Nanobody variants against ZapA

The target is cell division protein ZapA from Nitrospirota.

Target sequence: MGSIEVDILGQKYTIKGDAPEDYIKKLAAFVDLKLKEVHSSSPSMAPLKAAILVSLNIADELHRLREEHEKAAKNIEEKAKVLTGLFD

Starting nanobody, numbered sequentially rather than by an antibody scheme: EVQLVESGGGLVQPGGSLRLSCAASGFDFGSSRLSWVRQAPGKGLEWIGTIYLFGRTEYNPSLKSLVTISRDNSKNTLYLQMNSLRAEDTATYYCAAIVFQFEGDIVRAKDYWGQGTTVTVSS

This is the structural model for those sequences.
């Protein structure tokens, strides 16, 4: 059983579980990096708002990957919808 | 203010190569998925490809062997490398991004497009 400490938004969290330590550190590092990028673009943004924006961007990529995996996409029409709208 | 500005278009001979750039500002470039789209004269929009947060790319299958999309987050710049250009690749090339932003307590989700750069493939 693994227990590791990670830093996210300048705060420490303990993560416990069966997942490999390398993987957990990779997840935390990715999230922390994206949160820092939001801060660079909007230095006065509250941490919760920054977390919401990062979550939306991650969710967008996750759902795009699911669509790609689950279906042979019709080429131009479906890709144009992804480019021009988020919530079709 | 979100801005996307394409550059690098121009006249190129058949069989040639060209790299287009898209300079971005006013949003969190590194977290945004970014796309290239083109429009040939008198025709509809054609999606070229999309690059995601960690650099994973997805391409229009009919163009996959001819194009490469990359990003440089330190320069807030998206690139399109095109090779073996043909007359049918003559088009205006646009970059686009999906951007989430707070306006007060409201999150706005909007597509932003550059004004395009024109590529002409001709002898």
């Amino acid at each position: 059983m693994g227990s590791i400490e990670v830093d996210i938004l300048g705060q420490k969290y303990t993560i416990k579980g069966d997942a490999p330590e390398d993987y957990i550190k990779k997840l935390a590092a990715f999230v922390d990096l994206k949160l820092k990028e939001v801060h660079s673009s909007s230095p006065s943004m509250a941490p919760l708002k920054a977390a919401i924006l990062v979550s939306l961007n991650i969710a967008d990529e996750l759902h795009r990957l699911r669509e790609e995996h689950e279906k042979a996409a019709k080429n131009i029409e479906e890709k144009a919808k992804v480019l021009t709208g988020l919530f079709d | 203010e979100v801005q996307l500005v394409e550059s690098g278009g121009g006249l190129v001979q058949p069989g040639g190569s060209l790299r287009l750039s898209c300079a971005a500002s006013g949003f969190d470039f590194g977290s945004s998925r970014l796309s290239w789209v083109r429009q040939a004269p008198g025709k509809g929009l054609e999606w070229i490809g999309t690059i995601y947060l960690f650099g994973r790319t997805e391409y229009n299958p009919s163009l996959k062997s001819l194009v490469t999309i990359s990003r440089d987050n330190s320069k807030n710049t998206l690139y399109l490398q095109m090779n073996s250009l043909r007359a049918e690749d003559t088009a205006t090339y646009y970059c686009a991004a999906i951007v989430f932003q707070f306006e007060g307590d409201i999150v706005r989700a909007k597509d932003y497009w550059g004004q395009g750069t024109t590529v002409t493939v001709s002898s």

All structures and binding outcomes here are computed predictions, with no measured affinities behind them.

1. Honestly, the D28N+F54L mutant looks like a wash in the prediction. In the binder's CDR1, Asn28 keeps the contacts with target Glu37 and Val38 while removing a negative charge beside Glu37. In CDR2, Leu54 still touches target Phe30 and adds Glu61. Binder Glu58 loses its salt bridge to target Lys79, so gains and losses may cancel. The starting sequence remains the baseline.

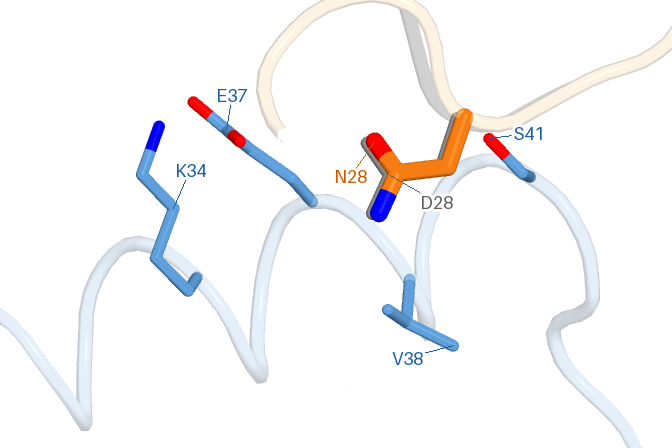
D28N near target Lys34, Glu37, Val38 and Ser41, with the old side chain gray, the new one orange and target residues blue. Throughout, dashed lines are the polar contacts of just the one model drawn; the text follows the consensus of the predictions, so the two can differ.

2. S31L+F54L on the target: a probable wash. In CDR1, Ser31 touches only target Asn57, whereas Leu31 also reaches target Lys34, Leu53 and Val54. Leu54 keeps the contact with target Phe30. The binder's own Leu53, however, loses target Ile58 and a backbone hydrogen bond to Glu61, perhaps offsetting the added packing. Neither mutation is kept.

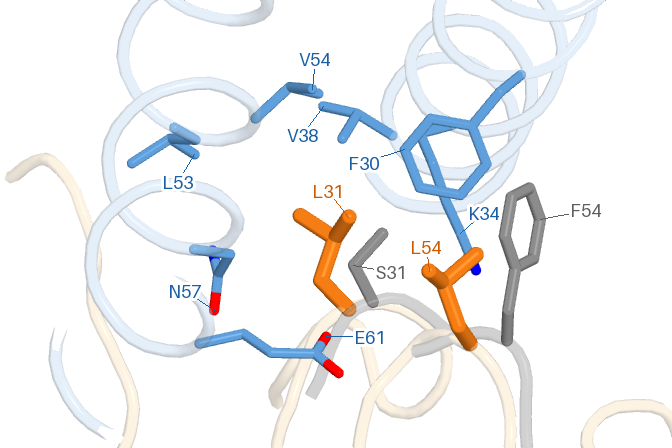
S31L+F54L with target Phe30, Lys34, Leu53, Val54 and Asn57.

3. Versus the baseline, the F54S+E58N variant is predicted to be the stronger binder. Ser54 trades packing against target Phe30 for side-chain and backbone hydrogen bonds to Glu61. Also in CDR2, Asn58 gives up the salt bridge to target Lys79 but hydrogen-bonds to Glu68, where the old glutamate faced a like charge. Neutral polar groups plausibly suit this acidic stretch, though the pose shifts and neither mutation is isolated. Both enter the baseline.

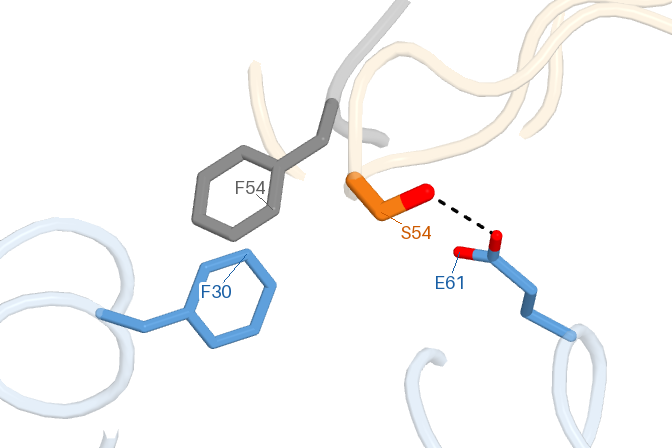
F54S beside target Phe30 and Glu61.

4. Here F27T+R33H is examined, and predicted binding is diminished. Binder position 27 in CDR1 only grazes target Ser41 with either side chain. Arg33, in the same loop, forms a salt bridge with target Asp60; His33 instead rests against Asp60 and Glu61 and hydrogen-bonds to the Asn57 backbone. Histidine is shorter and mostly uncharged, so the lost charge pair is a likely cost. The baseline stands.

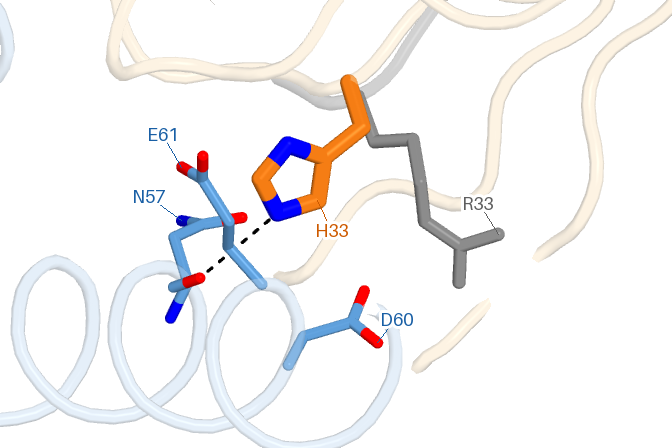
R33H with target Asn57, Asp60 and Glu61, the old binder laid onto the new pose.

5. The Y52V+F102S mutant looks like a large step backward in the prediction. In the baseline, CDR2 Tyr52 lies against target Glu61 and Arg64, and CDR3 Phe102 covers target Lys49, Ile52 and Leu53. The variant cannot be placed reliably, so its contacts are unknown. Removing both rings presumably strips packing from separate parts of the interface. Both mutations are dropped.

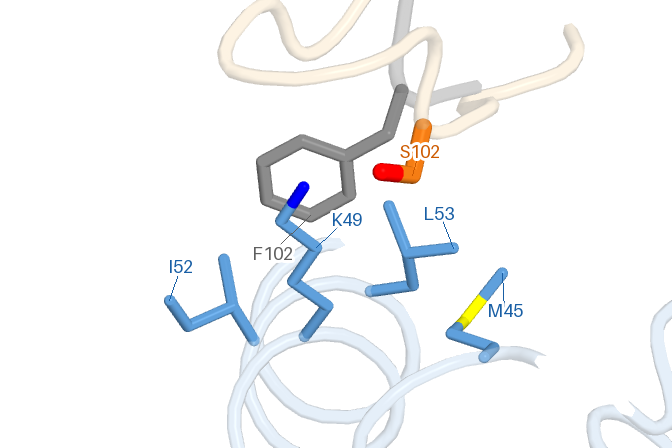
F102S with target Met45, Lys49, Ile52 and Leu53.

6. R33Y+L53I on the target: a probable severe impairment. Tyrosine cannot reproduce the salt bridge from Arg33 to target Asp60. Binder Leu53 in CDR2 nestles among target Phe30, Lys34, Asn57, Ile58 and Glu61, where isoleucine, branching nearer the backbone, may fit poorly. No dependable pose emerges to check either explanation, and the baseline is unchanged.

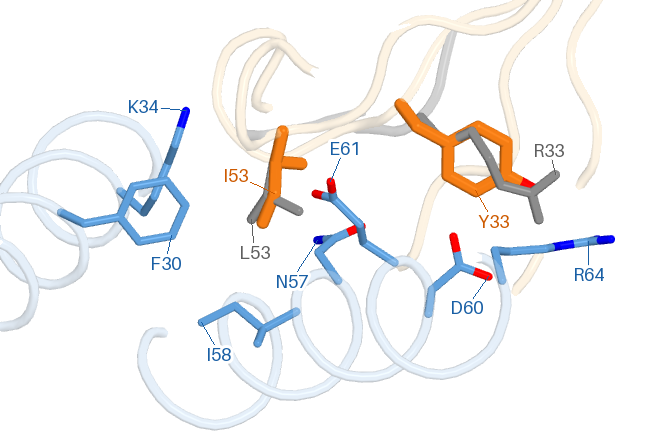
R33Y+L53I laid onto the earlier design's pose, near target Phe30, Lys34, Ile58 and Asp60.

7. Against the baseline, the D28A+F102W variant is expected to bind more strongly. Ala28 retains target Val38 without holding an acid next to Glu37. Trp102 keeps the phenylalanine's contacts, extends to target Met45 and hydrogen-bonds to the Lys49 backbone. Binder Ser31 also gains hydrogen bonds to target Lys34 and Glu37. The indole's larger surface and NH donor seem well suited to this patch, although the credit cannot be divided here. Both mutations are carried forward.

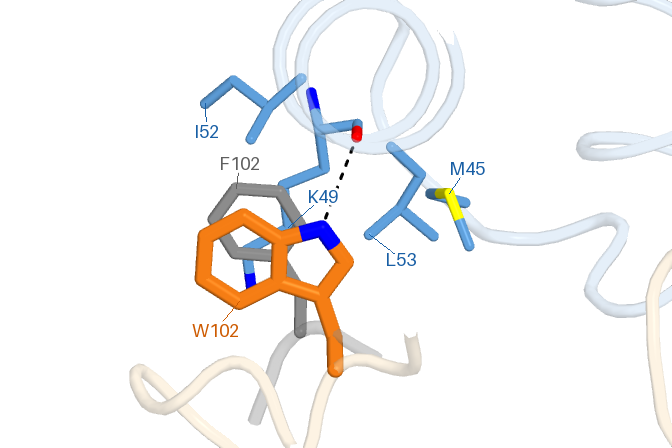
F102W with target Met45, Lys49, Ile52 and Leu53.

8. Here the design is T50L+S54I, and computed binding is reduced. In CDR2, Thr50 has no stable target contact, and Leu50 merely brushes target Arg64. Ile54 packs against target Phe30 and Glu61 but lacks the serine's side-chain hydrogen bond. Nearby, binder Leu53 loses target Ile58, and binder Arg56 loses its salt bridge to Glu61, suggesting that the added bulk unsettles the loop. Neither mutation is retained.

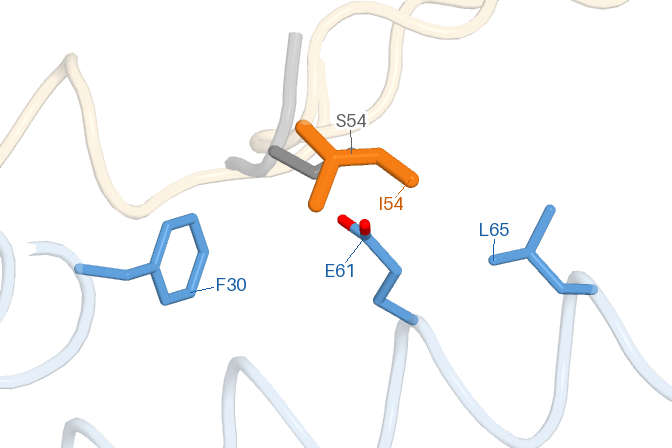
S54I beside target Phe30, Glu61 and Leu65.

9. The R56K+V107A mutant, as modelled, looks like a step backward. CDR2 Arg56 forms salt bridges with target Glu61 and Glu68, while Lys56 keeps only the packing against Leu65. Positive charge alone apparently cannot replace arginine's reach and broad guanidinium group. In CDR3, shortening Val107 to alanine also removes a contact with target Leu53. The baseline stays.

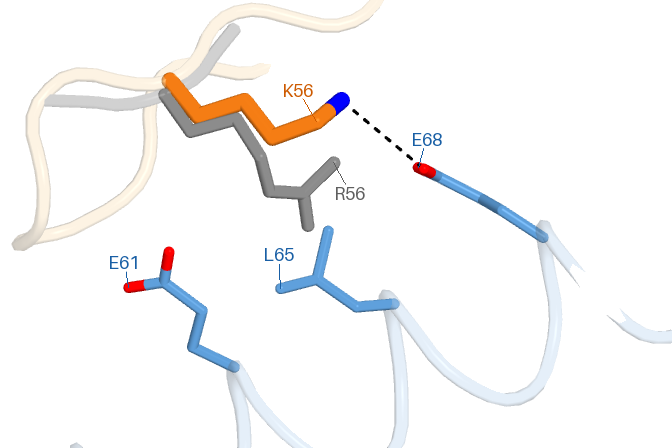
R56K with target Glu61, Leu65 and Glu68.

10. S31V+D111S on the target: a probable improvement. Val31 exchanges the serine's hydrogen bonds for packing against target Lys34, Val38 and Asn57, and binder Ser54 picks up target Phe30. Position 111 in CDR3 has no lasting contact before or after. The contacts therefore point to a compact hydrophobic fit at 31, though an indirect effect of removing Asp111 remains possible. This design becomes the baseline.

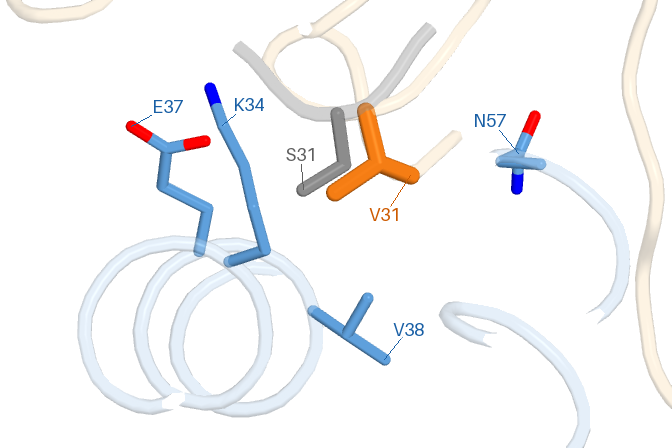
S31V among target Lys34, Glu37, Val38 and Asn57.

11. Versus the baseline, the V31N+R33W variant is predicted to be a much weaker binder. Asn31 still touches target Lys34 and Val38 and adds hydrogen bonds. Trp33 lies against target Asp60, Arg64 and Leu83, but offers Asp60 a hydrogen bond in place of a salt bridge. Binder Arg56 also loses its bridge to target Glu61. The new contacts apparently cannot repay the lost charge pairs, and both mutations are set aside.

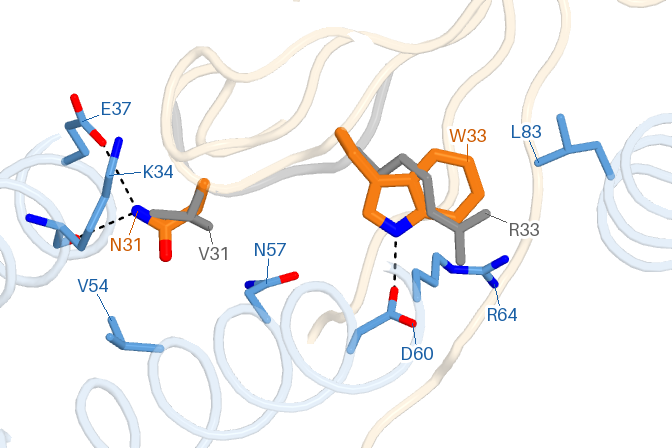
V31N+R33W with target Lys34, Glu37, Asp60, Arg64 and Leu83.

12. Here Y52F+R56N is examined, and modelled binding is diminished. Phe52 touches target Glu61 and Arg64 just as tyrosine does. Asn56 scarcely reaches Glu61, losing the arginine's salt bridges and its contact with target Leu65. This makes position 56 the likelier cause, without showing that the tyrosine hydroxyl is dispensable. The baseline holds.

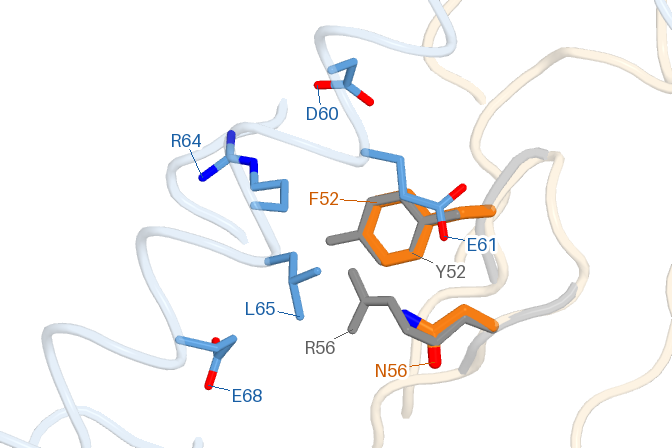
Y52F+R56N with target Glu61, Arg64, Leu65 and Glu68.

13. Honestly, the Y52R+G104D mutant looks like a setback for predicted binding. Arg52 keeps the contacts with target Glu61 and Arg64, and Asp104 in CDR3 preserves the backbone hydrogen bond to target Lys49. The losses fall on neighbors: binder Arg56 gives up its Glu61 salt bridge and Leu65 contact, and Asn58 no longer packs against target Glu68. A second arginine may disturb this part of CDR2. Neither mutation is kept.

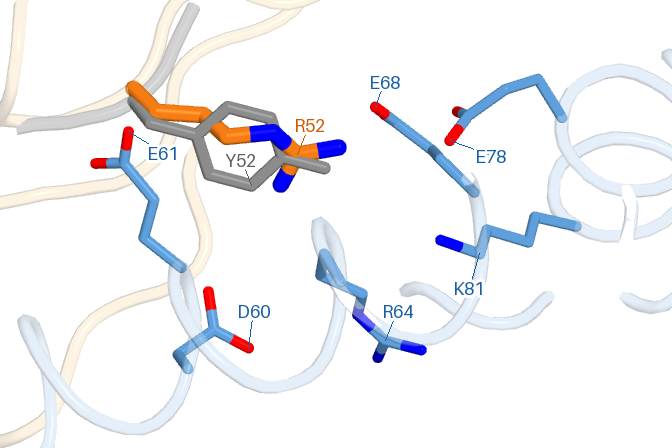
Y52R near target Asp60, Glu61, Arg64 and Glu68.

14. G30E+A109F on the target: a probable impairment. Gly30 in CDR1 makes a backbone hydrogen bond to target Lys34; Glu30 loses it and sits against target Glu37, plausibly a poor neighbor for another acid. In CDR3, Ala109 just grazes target Phe87, and the larger Phe109 finds no consistent contact. The baseline is unchanged.

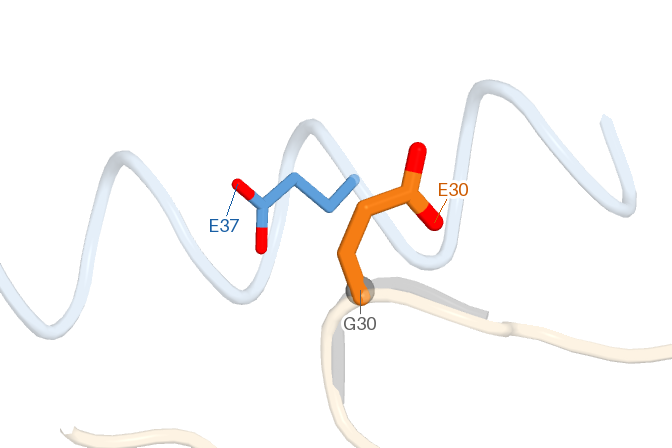
G30E beside target Glu37.

15. Compared with the baseline, the S54L+R56N variant is expected to bind far more weakly. Leu54 touches target Phe30 and keeps the backbone hydrogen bond to Glu61, but loses the serine's side-chain bond. Asn56 hydrogen-bonds to Glu61 in place of the arginine's salt bridges, and binder Asn58 lets go of target Glu68. The size of the drop may reflect this wider loss of polar contacts across CDR2. Both mutations are dropped.

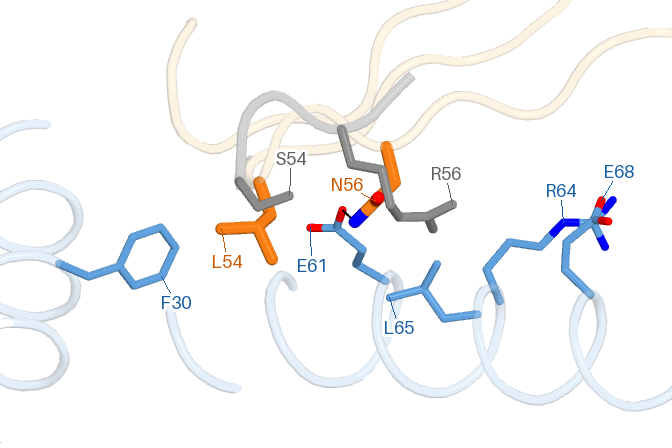
S54L+R56N with target Phe30, Glu61, Leu65 and Glu68.

16. Here the design is G30R+A109W, and predicted binding falls. Arg30 gains a salt bridge and a backbone hydrogen bond to target Glu37, while losing the glycine's bond to Lys34. Trp109 makes no steady contact where alanine skimmed target Phe87. These contacts do not readily explain the decline; glycine's backbone freedom may matter, or bulk at 109 may be costly. The baseline stands.

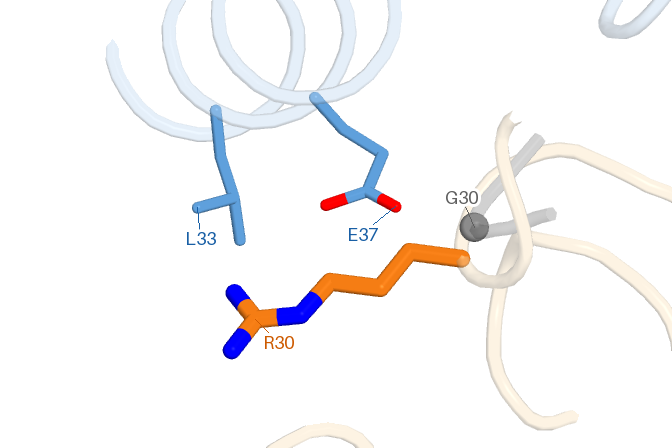
G30R near target Leu33 and Glu37.

17. The R56N+W102F mutant looks like a step backward in the computation. Asn56 holds only a hydrogen bond to target Glu61, with no salt bridges. Phe102 retains target Lys49, Ile52 and Leu53 but loses Met45 and the bond to the Lys49 backbone. Both sites give up contacts, so either could contribute. Neither mutation is carried forward.

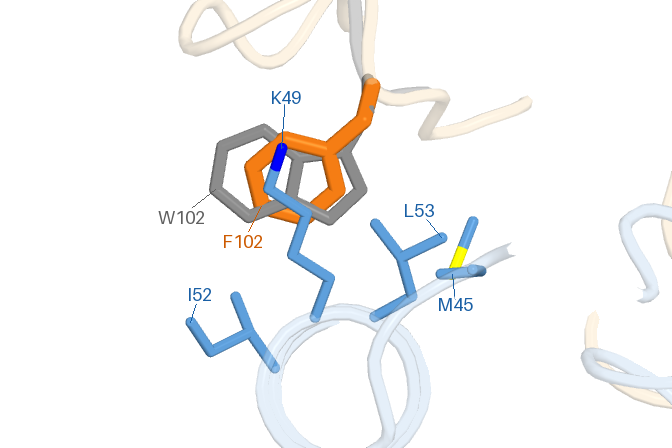
W102F with target Met45, Lys49, Ile52 and Leu53.

18. G30E+R33Y on the target: a probable large impairment. Glu30 again loses the backbone bond to target Lys34 and brings a like charge close to Glu37. Tyr33 touches and hydrogen-bonds to target Arg64, but the salt bridge to Asp60 is gone. Adding an acid while removing a base seems poorly matched to these acidic target residues. The baseline stays.

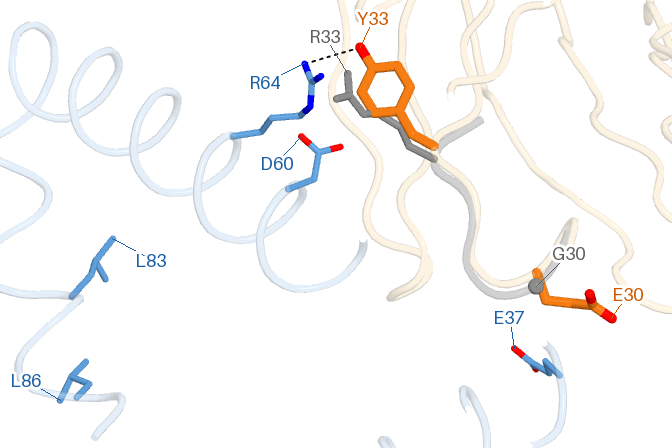
G30E+R33Y with target Glu37, Asp60 and Arg64.

19. Versus the baseline, the Y52R+R56K variant is predicted to be much the weaker binder. Arg52 gains a salt bridge to target Glu68 but loses the tyrosine's packing against Arg64. Lys56 again keeps only target Leu65, and binder Ser54 loses target Phe30. The new charge pair apparently cannot replace the aromatic packing and the Arg56 bridges. Neither mutation is kept.

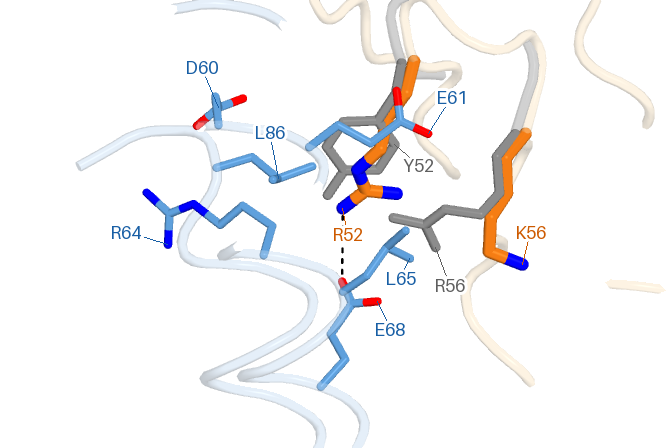
Y52R+R56K with target Glu61, Arg64, Leu65 and Glu68.

The best of the series is design 10, carrying D28A+S31V+F54S+E58N+F102W+D111S. It is predicted to bind far better than the start, with moderate confidence in the modelled interface.

Final sequence: EVQLVESGGGLVQPGGSLRLSCAASGFAFGVSRLSWVRQAPGKGLEWIGTIYLSGRTNYNPSLKSLVTISRDNSKNTLYLQMNSLRAEDTATYYCAAIVFQWEGDIVRAKSYWGQGTTVTVSS

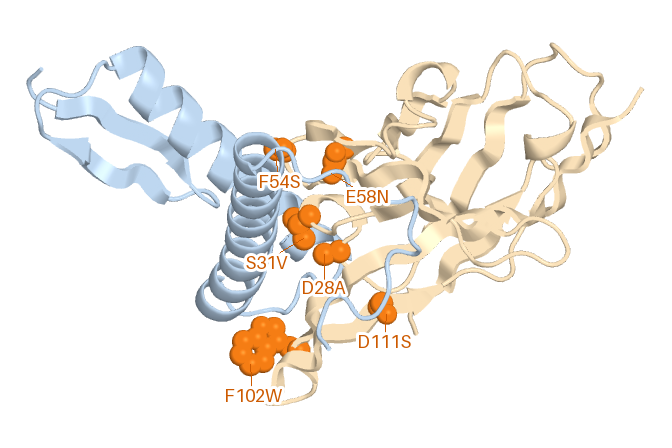
The whole final complex, with the target pale blue, the binder pale orange and side chains that differ from the start as orange spheres.

The predictions favor a binder that meets ZapA's acidic helical stretch with arginines and small polar residues. Binder Arg33 pairs with target Asp60, and Arg56 with Glu61 and Glu68, while binder Ser54 and Asn58 hydrogen-bond to those same glutamates. Every design replacing either arginine fares worse, even with lysine at 56.

Around these charges, the predictions favor close packing: small hydrophobic residues at binder 28 and 31 against target Val38, leucine at 53 against target Phe30 and Ile58, an aromatic ring at 52 against target Arg64, and tryptophan at 102 on the patch from target Met45 to Leu53. Binder Trp47, Ile98 and Phe100 add further packing but are never varied.

Designs fare worse with a charged residue replacing binder Gly30, a bulky hydrophobe replacing Ser54, arginine at 52 or a large ring at 109. Because all mutations come in pairs, each of these preferences is an inference from contacts and recurring patterns.